# Design review: a minibinder against a Dactylosporangium CHRD domain-containing protein

The target was a CHRD domain-containing protein from Dactylosporangium.

Target sequence: MRTVLTAAAALVVGATTGVTPAAAAPAPRSVSLSAYLSGAQEVPKGKGDPDATGIALLQLHRDGRLCYVLRVRNVGGDIDAAHLHRGRPGKNGPVSAPLAAPVWSGSVAACTRVGDRLAWRLRDDPERYYVNVHSSAYPDGALRGQLHRT

Starting binder sequence: MELDTSGFSKKELNFLGFFSLLASFGVESAEEAEERMEELYELLKPFFDEKEKKTYKKMEKIYSEYIKKALEKQ

Structure prediction before any mutation:
Amino acid sequence: MRTVLTAAAALVVGATTGVTPAAAAPAPRSVSLSAYLSGAQEVPKGKGDPDATGIALLQLHRDGRLCYVLRVRNVGGDIDAAHLHRGRPGKNGPVSAPLAAPVWSGSVAACTRVGDRLAWRLRDDPERYYVNVHSSAYPDGALRGQLHRT
Amino acid sequence: MELDTSGFSKKELNFLGFFSLLASFGVESAEEAEERMEELYELLKPFFDEKEKKTYKKMEKIYSEYIKKALEKQ
């Protein structure tokens, strides 16, 4: 069983060792993004898991680290993939970044580095992107949701 | 300062990840981190069962004490 959260343990150490005293400038603006996920948002209509819901909470740091949690529930089958996609509501689009799949009781916490262009686009127009979670019962996607600033 | 994570379950480690990645980054005080962990809880709890709610609150207390000690050493 592979856990992307082993990387999260390393990030926990980094966060605790990197806490900056108040006298230093505040951390550069990180952008907070979220998405509410549902099977009803899958495309075409009816393709997703009608019982599945979830939330994605993300923080994009100035240096291009995208740190996130995914929490989903009522997903049929075995969860096996998660992705960030470029696409407006009602449209399917290409994968923009892989995400760690929420395989631990529907949950995951992880970071990934995104390239400069994707980072800029996520800051500029997050609603053009969606999070998609796959399972064995829904190989094209069980649930999805658009990103928005929070 | 390091938090000893040996002995935590996978679910407990997952919640520590939530806190370190989304709640405590860039905070100036333990109170700020605690506020963010509570905000996170309010967003996440509709997706948790009762056991997960209890585990989250347990891990929140553990992480809050860790952050207090870490900031005191600054």

All structures and outcomes here were computed rather than measured, so the effects on binding are plausible guesses at best.

## 1. F18→V

F18, in the binder's first helix, lay against the target's strand residues V69 and A109. With valine there, the design ranked lower than the start and could not be placed reliably on the target. Valine was probably too short to cover this hydrophobic patch, and its branching also suits a helix poorly.

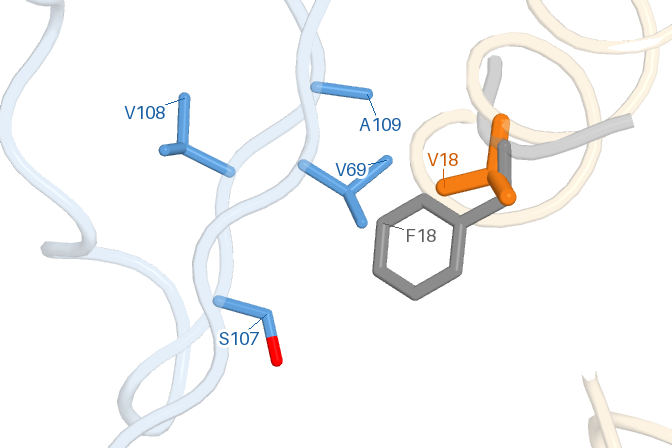
F18→V laid onto the earlier pose, with the old side chain gray, the new one orange, and target V69, S107, V108 and A109 blue. Only one of the repeated predictions is pictured each time, with dashes for its possible hydrogen bonds; the text follows the consensus of the predictions, so the two can differ.

## 2. V27→N/F47→D

The binder's loop residue V27 had no steady partner. F47, in helix 2, rested on target T53, G54, I55, R71 and R73 and made a backbone hydrogen bond to R71. The pair was predicted to destabilize the complex, and no dependable pose emerged. Aspartate might seem a match for two arginines, but losing the ring's broad surface probably cost more than the charge could repay. Neither substitution was tested alone.

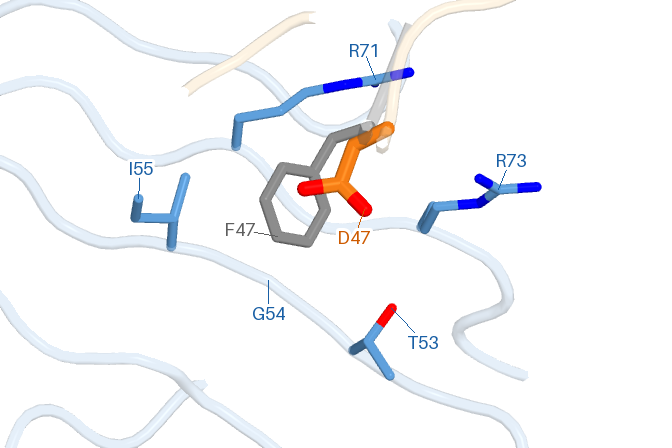
F47→D overlaid on the earlier pose beside target T53, G54, I55, R71 and R73.

## 3. R36→K

R36, in binder helix 2, made no consistent contact with the target. Computed binding went down with lysine, and the starting design remained the incumbent. The binder's placement became uncertain even though the charge was preserved, a result the contacts did not explain.

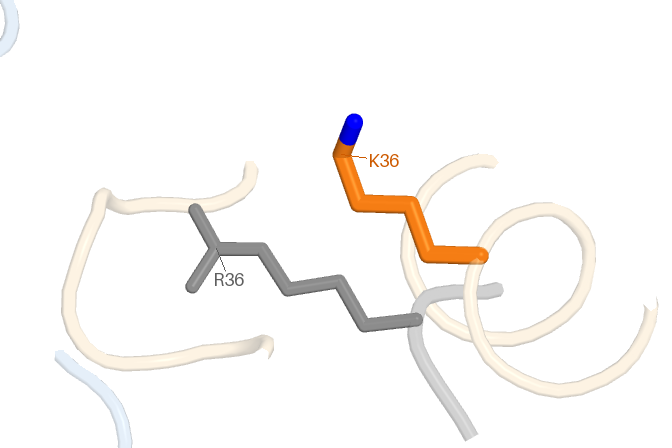
R36→K, with no target residue near enough to be drawn.

## 4. S20→H/Y66→F

S20, in binder helix 1, only grazed target L11, while Y66 in helix 3 had no steady contact. This design ranked higher and became the incumbent, carrying both substitutions forward. H20 now met target A10, and F66 settled against target T6 and A7. Removing the tyrosine hydroxyl may have suited this largely nonpolar stretch near the target's N-terminus, but the gain could not be assigned to either change.

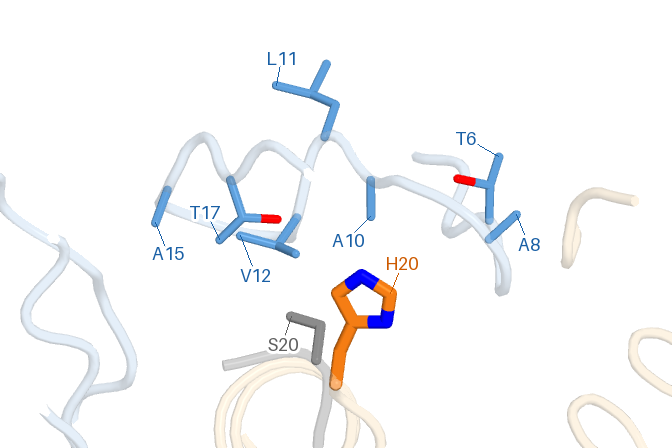
S20→H among target residues including T6, A10, L11 and V12.

## 5. K10→I/F47→S

In the incumbent, K10 of helix 1 lay against target W104, and binder F47 covered target Y36 as well as its earlier partners. Computed binding fell sharply with the two replacements, leaving no trustworthy pose. Serine could hardly fill the space of a phenyl ring, and isoleucine may have lacked lysine's reach along the tryptophan. Either loss could have been responsible.

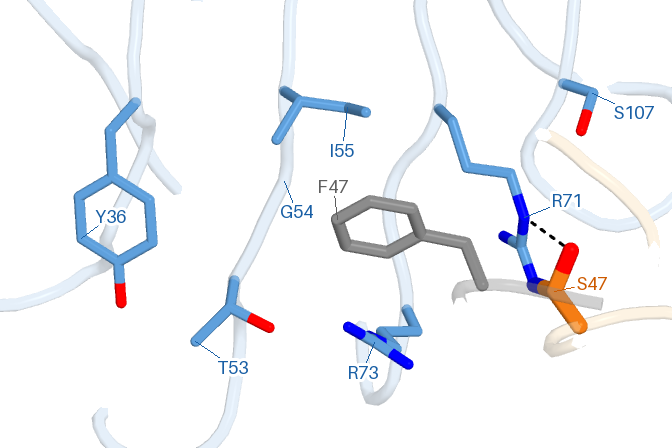
F47→S with nearby target residues including Y36, I55, R71 and R73.

## 6. A70→V

A70, in binder helix 3, made only glancing contact with target A7. The valine design ranked far below the incumbent, and its position on the target was unresolved. A branched side chain may have crowded the target or weakened the helix, though so light a contact did not account for the size of the drop.

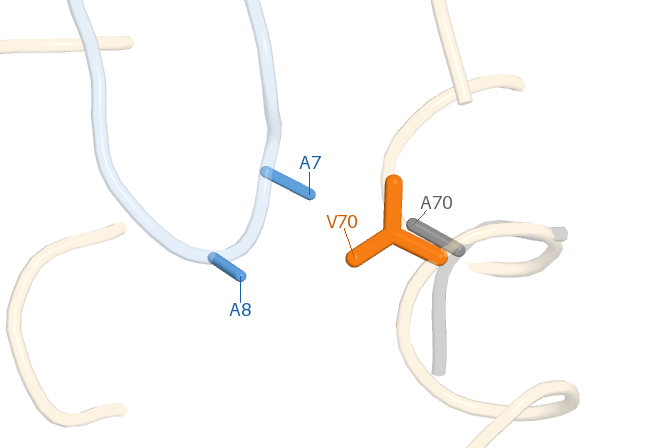
A70→V superimposed on the earlier pose near target A7 and A8.

## 7. E52→Q

E52, in binder helix 3, formed a salt bridge with target R71. Glutamine was predicted to destabilize the complex greatly, and no reliable arrangement was found. Because glutamine keeps roughly the same size and shape, the missing negative charge was the likely cause. The bridge may also have held R71 in place for binder F47 and F48, which both leaned on it.

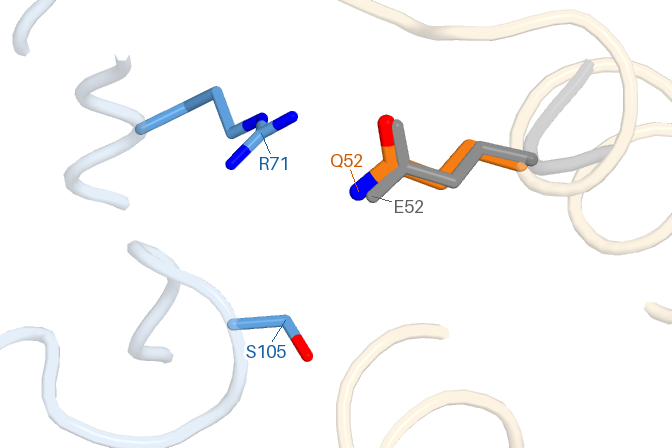
E52→Q laid onto the earlier pose beside target R71 and S105.

## 8. L22→I

L22, in binder helix 1, nestled against the target's strand residues L57, C67 and V69. Exchanging it for its isomer sent computed binding steeply down and left the pose in doubt. Hydrophobicity alone appeared insufficient here. Isoleucine branches closer to the backbone, which probably fitted the patch or the helix less well.

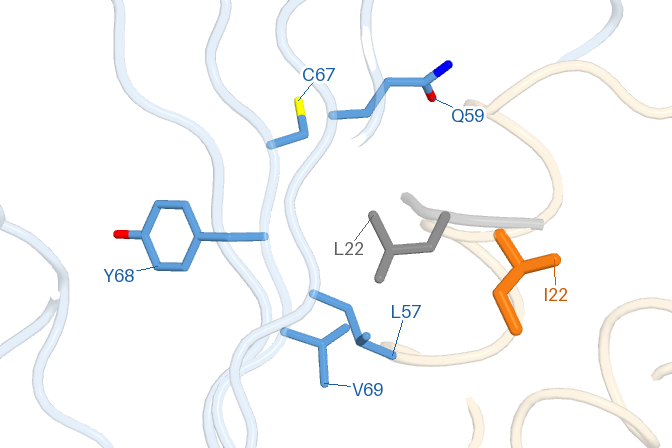
L22→I with target L57, Q59, C67, Y68 and V69.

## 9. D4→E/F66→V

The binder's loop residue D4 formed a salt bridge with target R2, and F66 in helix 3 touched target T6 and A7. The design ranked much lower, with no credible placement. Valine may have fallen short of the surface the ring had reached, or the longer glutamate may have disturbed the bridge. The two effects were not separated.

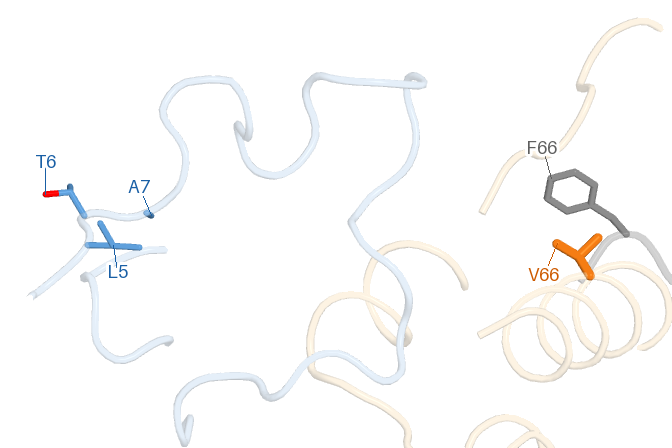
F66→V next to target L5, T6 and A7.

## 10. F47→D/F66→Y

Binder F47 spanned the target strands around Y36, I55 and R71, while binder F66, here returned to its original tyrosine, contacted target T6 and A7. Together the substitutions were predicted to destabilize the complex severely, and the binder found no well-defined position. All three designs with a small polar residue at 47 had now lost ground. That suggested a need for the ring, although each carried a second change.

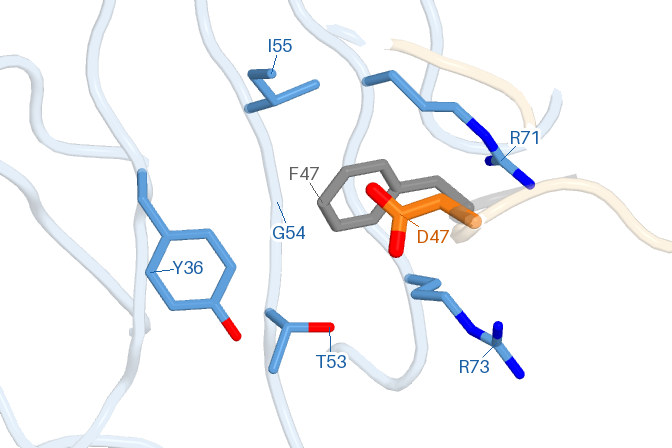
F47→D overlaid on the earlier pose with target Y36, T53, G54, I55, R71 and R73.

## 11. F25→P

F25, in the loop after binder helix 1, rested on target H61. With proline, the design ranked far higher and became the incumbent, so P25 was carried forward with H20 and F66.

P25 itself had no steady target contact, and the pose shifted. Binder D4 lost its salt bridge to target R2, while binder T5 and L22 left target T3 and C67, respectively. In the new pose, L22 made a backbone hydrogen bond to target Q59, binder N14 hydrogen-bonded to the backbone of target W104, and binder E2 paired with target R2. Proline restricts the backbone, so it may have shaped the loop in a way that seated helix 1 better. Removing the bulky ring may also have helped.

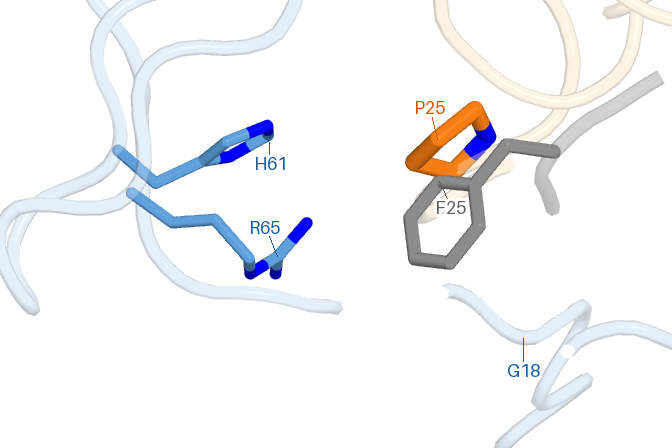
F25→P with target G18, H61 and R65.

## 12. K11→L/A30→V

Neither K11 in binder helix 1 nor A30 in helix 2 had a regular partner on the target. Computed binding dropped a long way when both were replaced. The new residues made no steady contacts either, but the pose moved: binder F18 left target S107, and binder L22 lost both its packing and its hydrogen bond with target Q59. The effect was probably indirect, perhaps through altered packing of the binder's helices.

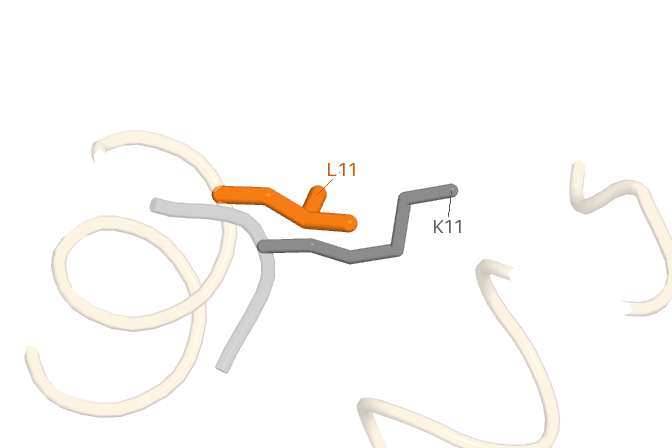
K11→L, with no target residue close enough to appear.

## 13. T5→L/E28→M

Both positions lay in binder loops, where T5 touched target V4 and E28 had no consistent contact. The design ranked far lower than the incumbent and lacked a dependable pose. Two more hydrophobic side chains may have unsettled the loops, but the contacts offered no clear explanation.

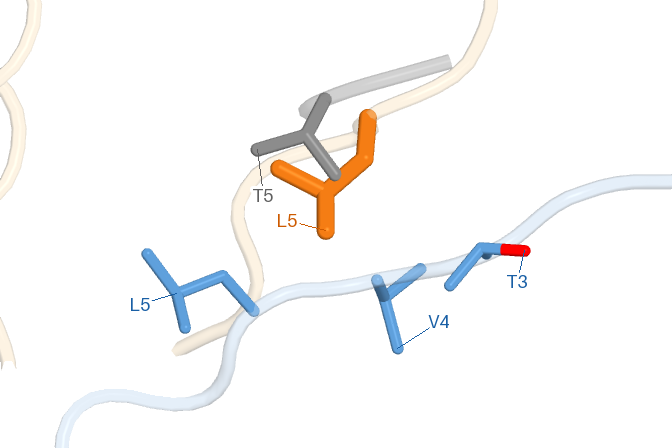
T5→L beside target T3, V4 and L5.

## 14. L16→V/Q74→M

L16, in binder helix 1, had no steady target partner, and the binder's terminal Q74 lay against target P21. A large destabilization of the complex was predicted, with the binder's position uncertain. Valine may have weakened the helix, or methionine may have changed the terminal contact, but the cause remained open.

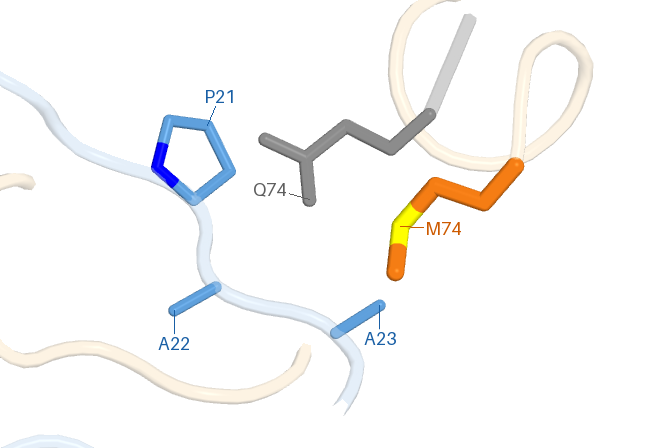
Q74→M superimposed on the earlier pose near target P21, A22 and A23.

## 15. L21→H/L22→K

In binder helix 1, L21 covered target A109, A110 and C111. Its neighbor L22 contacted target L57, Q59 and V69, with a backbone hydrogen bond to Q59. Computed binding went down heavily, and no convincing pose remained. Burying a polar ring and a charge against these mostly nonpolar strands was probably costly, though the share of each was unknown.

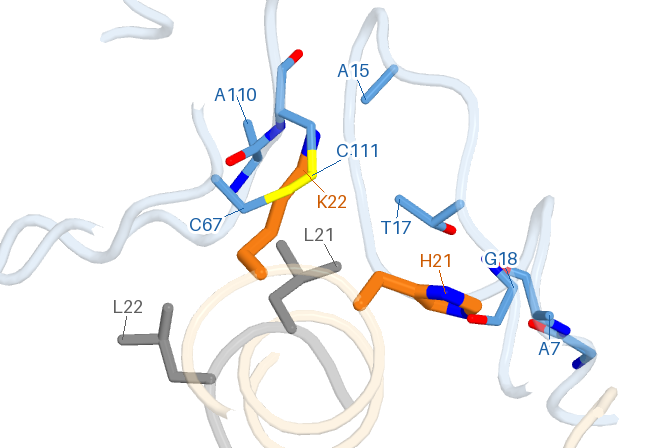
L21→H/L22→K laid onto the earlier pose, with target residues including C67, A110 and C111.

## 16. H20→S/Y63→F

H20, in binder helix 1, now rested on target V19, and Y63 in helix 3 just brushed target L5. The design ranked about level with the incumbent, which was kept. The pose shifted, with S20 lightly touching target L5, A10, L11 and V13, and F63 still only skimming L5. Histidine at 20 therefore seemed dispensable in this background, unless F63 offset its loss.

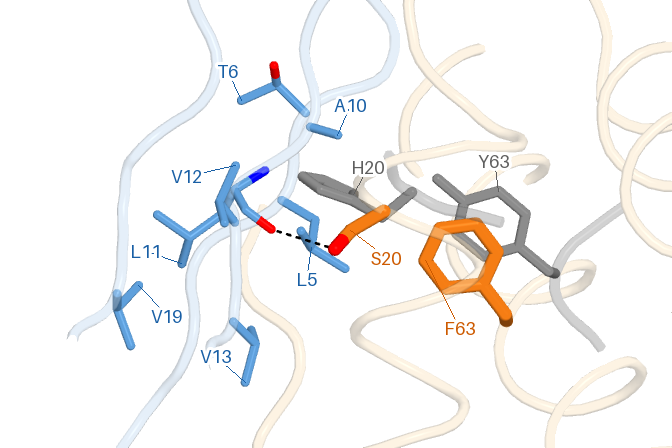
H20→S/Y63→F with target residues including L5, A10, L11, V13 and V19.

## The best design and what the predictions favored

Design 11 was the best overall. It carried S20→H/F25→P/Y66→F, ranked far higher than the start and had a confidently predicted interface.

Final binder sequence: MELDTSGFSKKELNFLGFFHLLASPGVESAEEAEERMEELYELLKPFFDEKEKKTYKKMEKIYSEFIKKALEKQ

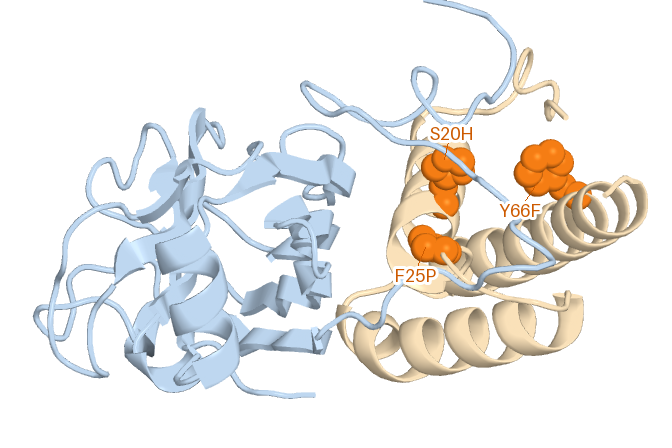
The whole final complex, with the target pale blue, the binder pale orange and the side chains that differ from the start as orange spheres.

The predictions favored a closely fitted hydrophobic face against the target's strands. On the binder, that meant a large ring at 18 over target V69 and A109, and leucine rather than isoleucine at 22 against target L57 and V69. Paired substitutions suggested, less firmly, keeping a nonpolar residue at 21 and an aromatic one at 47. A negative charge at 52 was preferred opposite target R71. Binder L43 and L44 on target L57, F48 on target R71, and K10 and N14 at target W104 also lined the interface, but none was varied alone.

Outside that face, the predictions strongly favored proline over phenylalanine at binder position 25, while position 20 appeared tolerant. They argued against shrinking the hydrophobic anchors, making them polar or neutralizing E52. They also gave reason to avoid adding valine or isoleucine to the binder's helices, since every design that did so ranked lower, even where the replaced residues had no steady contact with the target.